Biochemist: What is the target, and where does the binder sit?

Structural biologist: It is a GntR family transcriptional regulator from Alphaproteobacteria, possibly just one domain. The site is a largely helical surface with adjoining loops. Structures and outcomes here are all computed, with no laboratory measurement behind them.

Biochemist: The target sequence is: MAQSGKTTKAEVLDHLRHAILTQALAPGADLDEATLSEQWQMSRTPLRDVLRQLAGEGYVEIRENRGARVAEMSHTTLRDFFWQHQ

The starting minibinder, 81 residues long, is: MSLKEEVRKRLREVLEIAKKVAPELMKEFPLSEEDVDKAVEKLGEDPREEAMEILEIAYELAKKGPHHVAVVVQYLRQLIA

The two are predicted to dock like this:
Amino acid sequence: MAQSGKTTKAEVLDHLRHAILTQALAPGADLDEATLSEQWQMSRTPLRDVLRQLAGEGYVEIRENRGARVAEMSHTTLRDFFWQHQ
Amino acid sequence: MSLKEEVRKRLREVLEIAKKVAPELMKEFPLSEEDVDKAVEKLGEDPREEAMEILEIAYELAKKGPHHVAVVVQYLRQLIA
Repeated sequence: MAQSGKTTKAEVLDHLRHAILTQALAPGADLDEATLSEQWQMSRTPLRDVLRQLAGEGYVEIRENRGARVAEMSHTTLRDFFWQHQ
Repeated sequence: MSLKEEVRKRLREVLEIAKKVAPELMKEFPLSEEDVDKAVEKLGEDPREEAMEILEIAYELAKKGPHHVAVVVQYLRQLIA
């Protein structure tokens, strides 16, 4: 019986949010897609959805064709996030 | 009122709205009095206009919902790290 992508994505989202907020994943750290795919046993398509959602929430920065990294927050990044969510 | 006193007042307003909007998150990731002191010191190093702008932005973001509160908390925790 196939699992819903929402349930699996939700678990990964919750974990990554907490890891970033506690700084267990350091600001600026690379989030390697291959490593995350293996760790979570999740294919790249739903994993990219997770990373894009985290980017929209401000937790990570997406880099072209290189996956994501943990957002480094500054006055500038917070201001940019605010304008994106007007 | 000094810049740091005004920063502290506005930062407490940000934290108050964050607790109202995202009580579970703020319970799990609270800022201690020491954390608040550090944030006040860091923001007090900025020009008044910049400090006031960022605190207003943080307040307005925190009003929007729990994941916006999380972004504000992420900012504050990195500021004082």

With Y75H, does the binder become less sticky toward the target?

Structural biologist: Yes, far less sticky, by prediction. Binder Tyr75, in helix 5, rests against target Met73, Ser74, His75 and Leu78 and hydrogen-bonds to that histidine. The variant has no reliable placement, so I can only infer that the smaller ring fills this space poorly. The starting design remains our reference, the best so far.

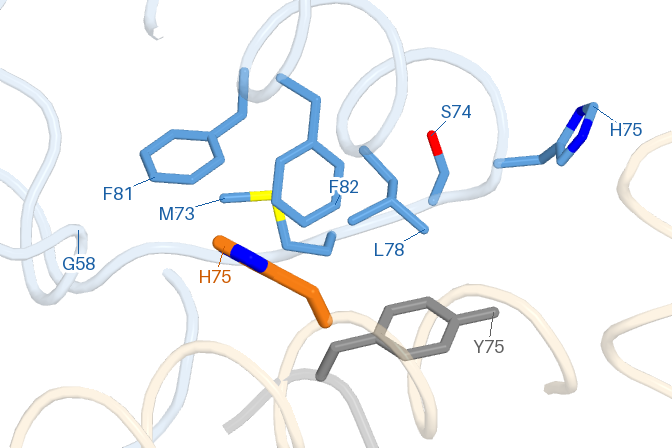
Y75H near target Met73, His75 and Leu78, with the old side chain gray, the new one orange and target residues blue. Each close-up shows one of several predicted models, with close polar atoms joined by dashes; the text follows the consensus of the predictions, so the two can differ.

Biochemist: How does Y75L affect recognition of the target?

Structural biologist: Predicted recognition suffers badly, and again the binder's position is uncertain. Leucine is hydrophobic but lacks tyrosine's flat ring and hydroxyl, which suggests that greasiness alone is insufficient here.

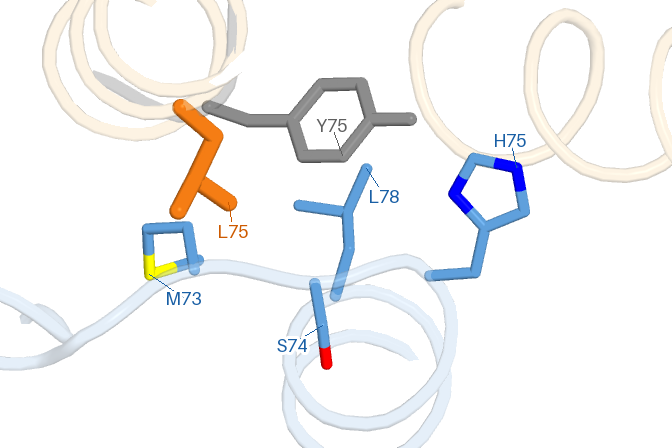
Y75L laid onto the earlier design's pose, beside target Met73, Ser74, His75 and Leu78.

Biochemist: Would D46H+I54Y hold the target more firmly?

Structural biologist: No, much less firmly in the prediction. In the reference, binder Asp46, in a loop, hydrogen-bonds to target His75, while Ile54 in helix 4 lies against target His75 and Leu78. The variant yields no trustworthy complex, and neither replacement can be blamed individually.

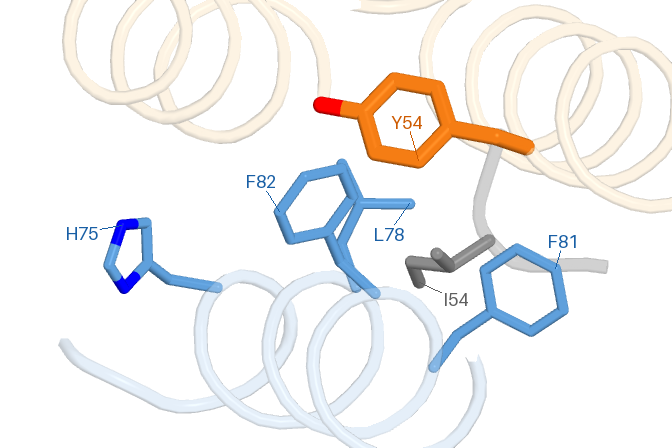
I54Y with target His75, Leu78, Phe81 and Phe82.

Biochemist: Does A58L make the binder less sticky?

Structural biologist: No, it is predicted to become stickier. Binder Ala58, in helix 4, has no consistent target contact, whereas leucine reaches target Leu78. Covering more of that hydrophobic side chain probably explains the gain, even though binder Tyr75 leaves target Ser74. This variant becomes the reference.

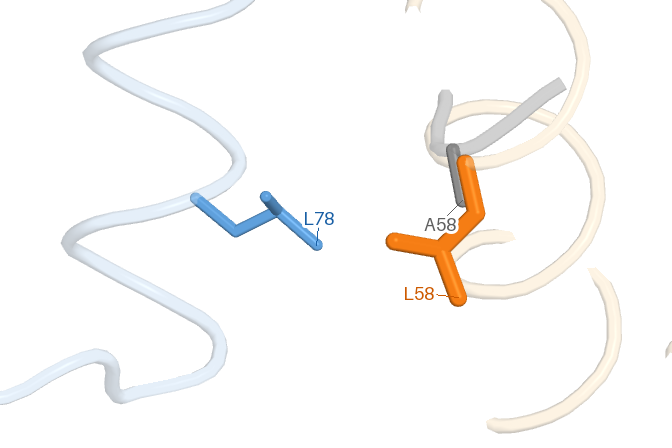
A58L beside target Leu78.

Biochemist: What does L61V do to recognition?

Structural biologist: Modelled recognition suffers. Binder Leu61, also in helix 4, spans target Leu78, Phe81 and Phe82. Valine keeps both phenylalanines but misses Leu78, so the shorter side chain seems to fill this patch less well. Leu61 stays.

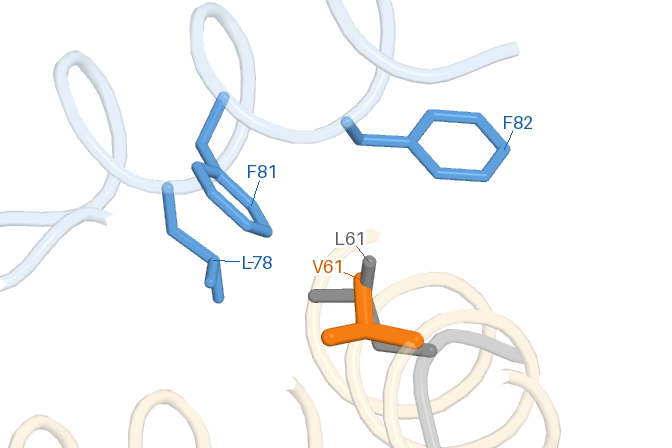
L61V among target Leu78, Phe81 and Phe82.

Biochemist: With K27E, would the grip be firmer?

Structural biologist: Yes, a firmer hold is predicted. Neither lysine nor glutamate at this helix 2 position touches the target consistently, so contacts don't explain it. The charge reversal might act at a distance or within the binder. Glu27 joins Leu58 in the reference.

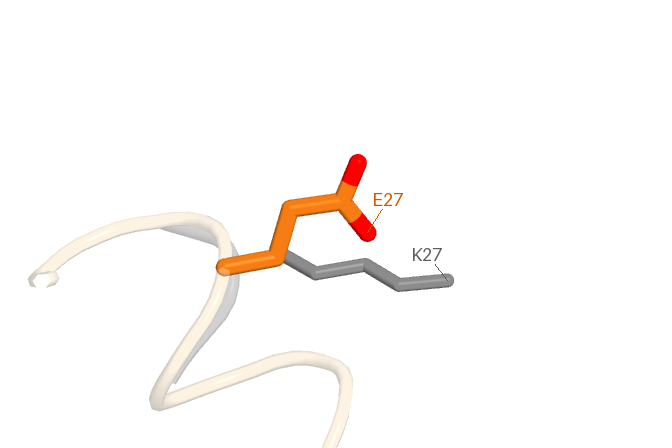
K27E, with no target residue close enough to be drawn.

Biochemist: Is V71I+R77Q less sticky?

Structural biologist: Yes, the computed loss is large. Both positions are in binder helix 5. Val71 touches target Phe81, and isoleucine adds target Gly58. Gln77 keeps the main-chain hydrogen bond to target Gln23 but loses the bond arginine makes to the backbone of target Leu21. Crowding or the missing bond could be responsible; this variant cannot separate them, and neither replacement is kept.

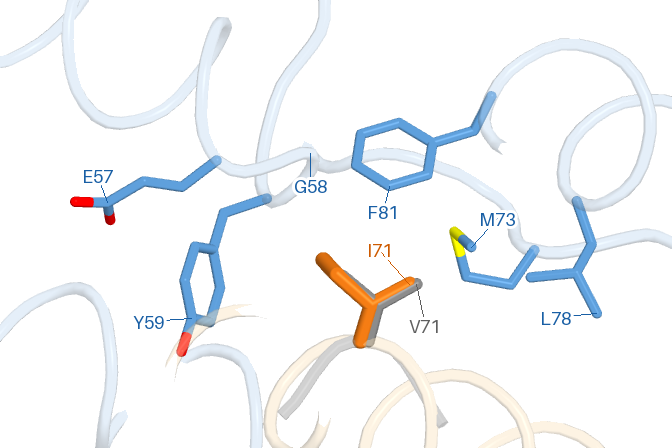
V71I with target Glu57, Gly58, Tyr59 and Phe81.

Biochemist: How is recognition affected by L43I?

Structural biologist: It is expected to suffer. Binder Leu43, in helix 3, only grazes target His75, and isoleucine makes no lasting contact. Binder Asp46 and Tyr75 lose their hydrogen bonds to that histidine, and Tyr75 its packing against it, while binder Glu53 gains a bond to it. The altered branching may disturb this neighbourhood indirectly, so Leu43 stays.

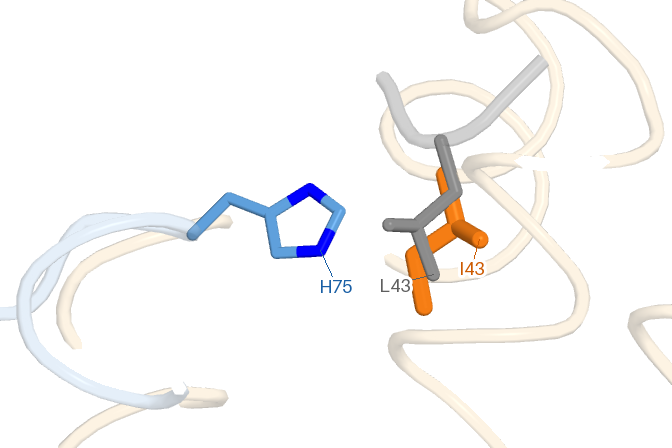
L43I near target His75.

Biochemist: Would Q78H hold on more firmly?

Structural biologist: No, the modelled hold is far weaker. Binder Gln78, in helix 5, lies against target Pro27 and Met73 and hydrogen-bonds to the backbone of target Ala71 and Met73. Histidine keeps the packing but makes neither bond. A flexible amide can both donate and accept, apparently fitting this loop in a way the ring cannot.

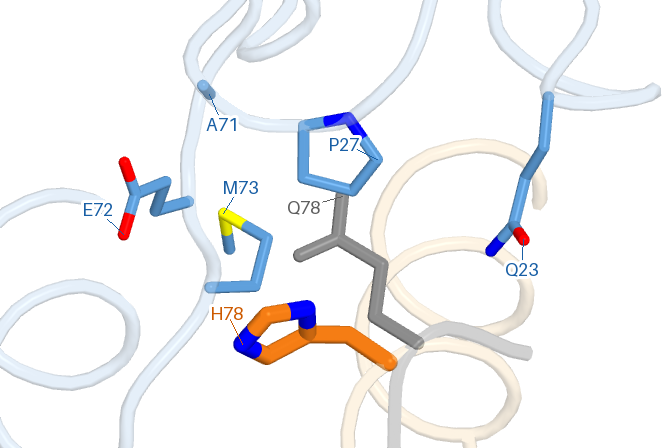
Q78H beside target Pro27, Ala71 and Met73.

Biochemist: Does H67K+Q74L reduce stickiness?

Structural biologist: No, predicted stickiness rises. In binder helix 5, position 67 just brushes target Glu57 as either histidine or lysine. Gln74 touches target Leu21, Tyr59 and Met73; leucine keeps Leu21 and Met73, and binder Val73 now meets Leu21 too. A nonpolar side chain plausibly suits those neighbours, and lysine might suit the nearby glutamate, but the credit belongs to the pair. Both enter the reference.

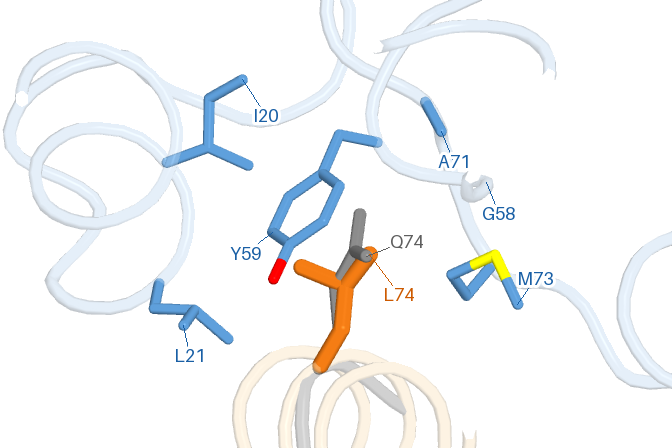
Q74L among target Leu21, Tyr59 and Met73.

Biochemist: What happens to recognition with V71S?

Structural biologist: It falls sharply in the prediction. Serine still touches target Phe81, as binder Val71 does, and adds a hydrogen bond to the backbone of target Glu57. Binder Lys67 and Ala70 also gain contacts, with target Glu57 and Tyr59. Presumably these cannot repay the loss of valine's hydrophobic surface beside an aromatic ring.

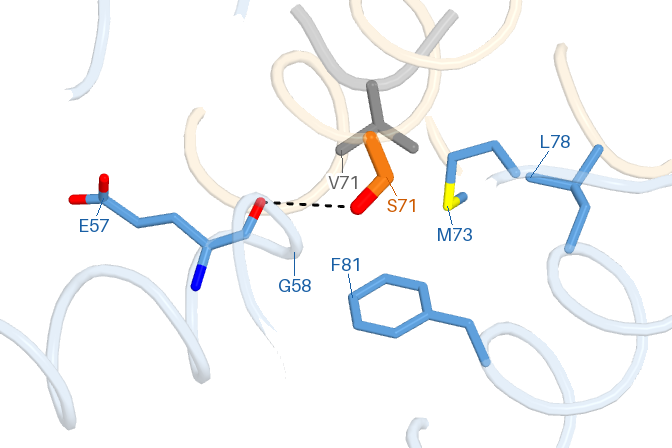
V71S near target Glu57, Gly58 and Phe81.

Biochemist: Would E60M give a firmer hold?

Structural biologist: No, the computed hold is about the same. Binder Glu60, in helix 4, leans on target Phe82, and so does methionine. A long side chain may be enough here, charged or not. The reference is unchanged.

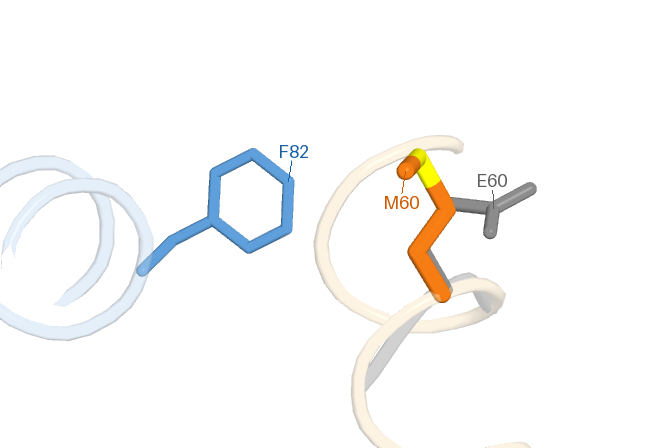
E60M beside target Phe82.

Biochemist: Is L58F less sticky?

Structural biologist: No, it is predicted to be about equally sticky. Phenylalanine contacts target Leu78 just as binder Leu58 does. Binder Val73 leaves target Leu21, and target His75 trades its hydrogen bonds with binder Asp46 and Tyr75 for a bond and packing with binder Glu53. That network can apparently rearrange without a net penalty. Leu58 stays.

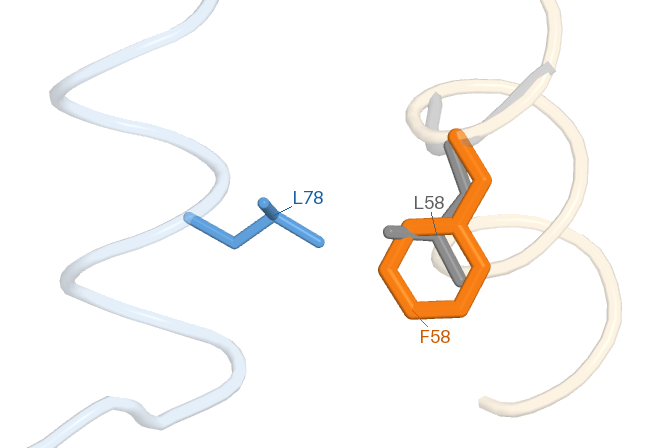
L58F beside target Leu78.

Biochemist: How does Y75H affect recognition in the current reference?

Structural biologist: Predicted recognition suffers, though less severely than in the starting design. The binder's histidine retains target Met73 and Leu78 but loses both tyrosine's packing and its hydrogen bond with target His75. That fits the idea that this position needs tyrosine's reach. The replacements carried forward may cushion the loss.

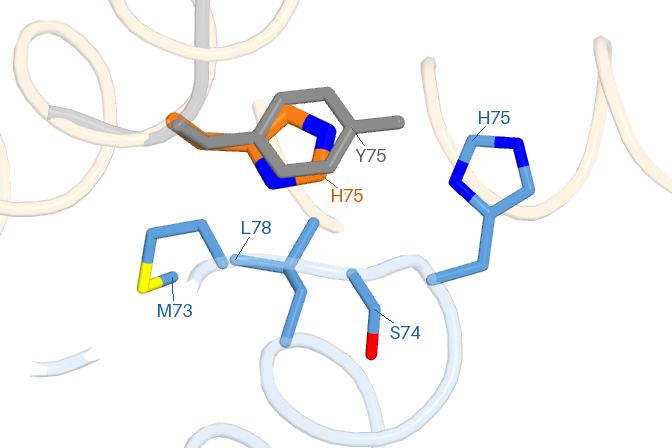
Y75H with target Met73, Ser74, His75 and Leu78.

Biochemist: Would the binder hold more firmly with E53Y?

Structural biologist: No, about as firmly, by prediction. Binder Glu53, in helix 4, lies along target Arg79 and forms a salt bridge with it. Tyrosine gives up the charge pairing but keeps the packing, and an aromatic ring against arginine may compensate. The reference keeps Glu53.

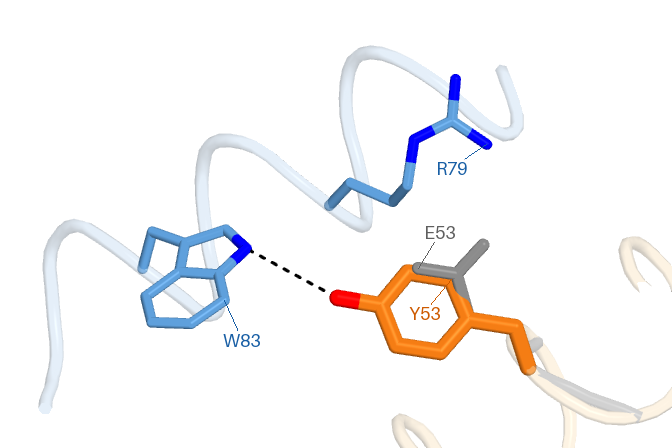
E53Y near target Arg79 and Trp83.

Biochemist: Does E50Y make it less sticky?

Structural biologist: Yes, the modelled binder is less sticky. In the reference, binder Glu50, in helix 4, also forms a salt bridge with target Arg79. Tyrosine instead settles against target His75, which loses its contacts with binder Asp46 and Tyr75 and bonds to binder Glu53. The missing charge and the intruding ring could both contribute.

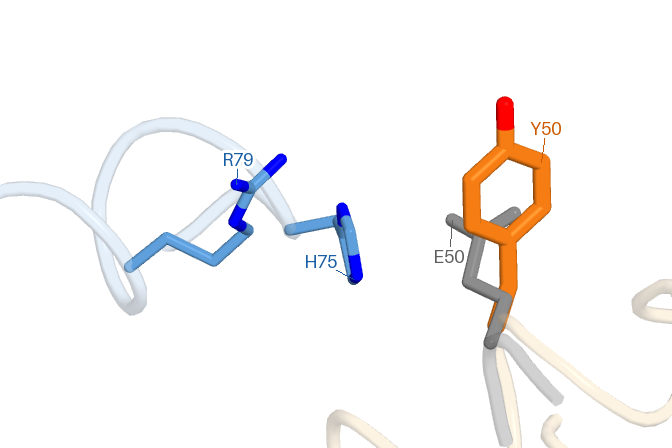
E50Y with target His75 and Arg79.

Biochemist: What is the effect of Q78D on recognition?

Structural biologist: It is predicted to suffer. Aspartate keeps target Pro27 and the bond to the backbone of target Met73, but loses glutamine's bond to target Ala71 and its packing against Met73. Binder Leu74 also leaves Met73. Aspartate is shorter and its carboxylate cannot donate a hydrogen bond, so, like histidine, it seems unable to match glutamine's fit.

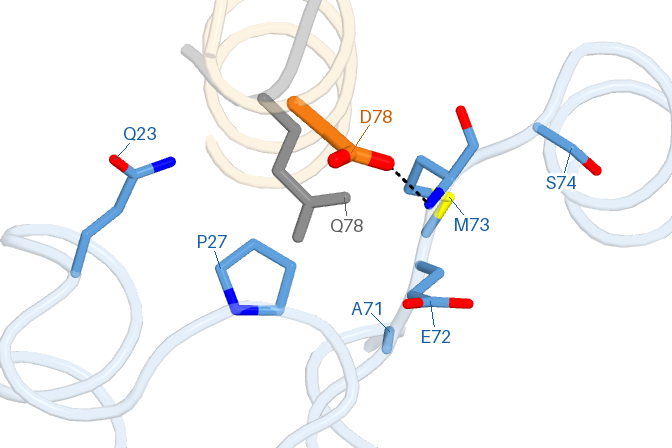
Q78D beside target Pro27, Ala71 and Met73.

Biochemist: Would I54M tighten the hold?

Structural biologist: No, the expected hold is much the same. Binder Ile54 touches target His75 and Leu78, while methionine touches only His75. Binder Leu61, by now off Leu78 in the reference, picks that contact up again, perhaps balancing the loss. Ile54 stays.

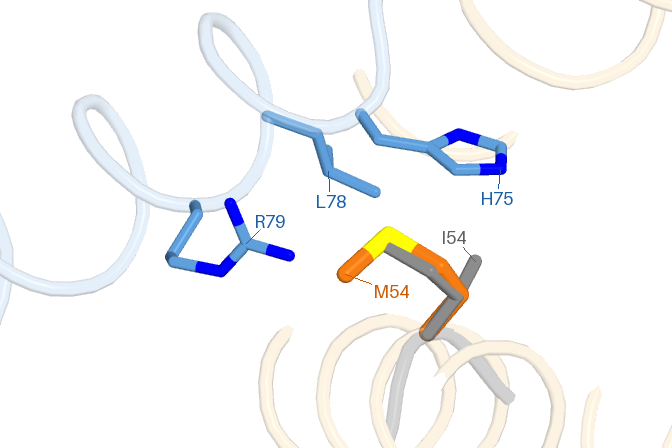
I54M with target His75, Leu78 and Arg79.

Biochemist: With A81L, does the binder become less sticky?

Structural biologist: No, computed stickiness is essentially unchanged. Binder Ala81, at the end of the chain, hardly reaches target Gln23, whereas leucine rests on target Gln23 and Pro27. Added contact at a probably mobile terminus seems to count for little, and the replacement is not kept.

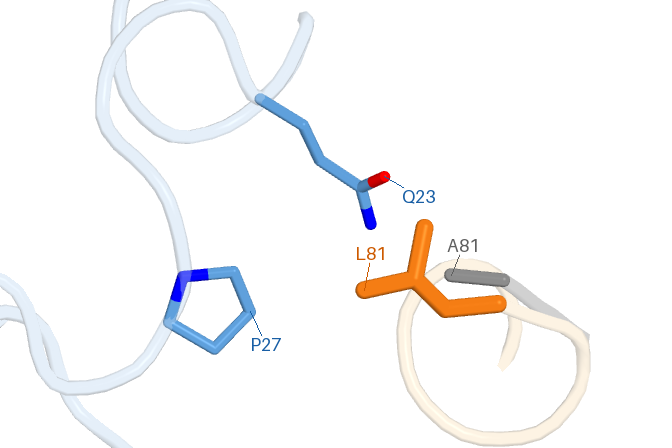
A81L beside target Gln23 and Pro27.

Biochemist: Which design comes out best overall?

Structural biologist: The one carrying K27E+A58L+H67K+Q74L. Its interface is confidently modelled, and it is predicted to bind far better than the starting design.

Its sequence is: MSLKEEVRKRLREVLEIAKKVAPELMEEFPLSEEDVDKAVEKLGEDPREEAMEILEILYELAKKGPKHVAVVVLYLRQLIA

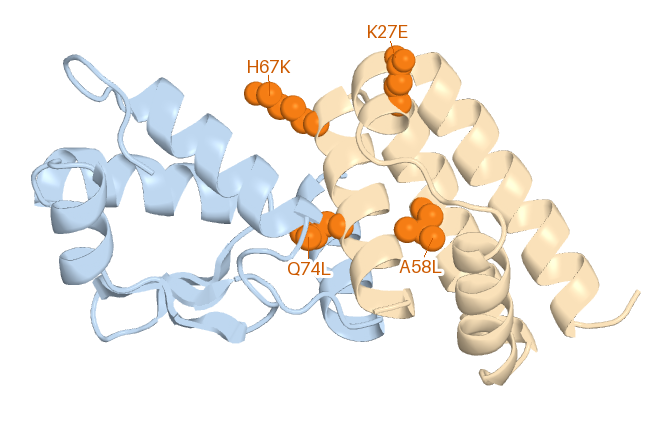
The whole final complex, with the target pale blue, the binder pale orange and side chains that differ from the start as orange spheres.

Biochemist: So what does this target want from a binder?

Structural biologist: The predictions favor hydrophobic cover for target Leu78, Phe81 and Phe82, supplied by binder Ile54, Ile57, Leu58, Leu61 and Val71. Position 58 does better with leucine or phenylalanine than alanine, and position 61 with leucine than valine. Binder Phe29, Val73 and Leu74 cover target Leu21, although Leu74's benefit is seen only together with Lys67.

They also favor particular polar side chains in the binder: tyrosine at 75 against target Met73, His75 and Leu78, glutamine at 78 to bond with the backbone of target Ala71 and Met73, and glutamate at 50 near target Arg79. Glu27 helps without direct contact, while binder positions 53, 60 and 81 tolerate the alternatives tried.

They disfavor shrinking binder Tyr75, exchanging Gln78 for histidine or aspartate, and putting serine at 71, tyrosine at 50 or isoleucine at 43. D46H+I54Y and V71I+R77Q are both to be avoided as pairs. Extra contacts alone bring no dependable predicted gain; the side chain has to suit the patch it meets.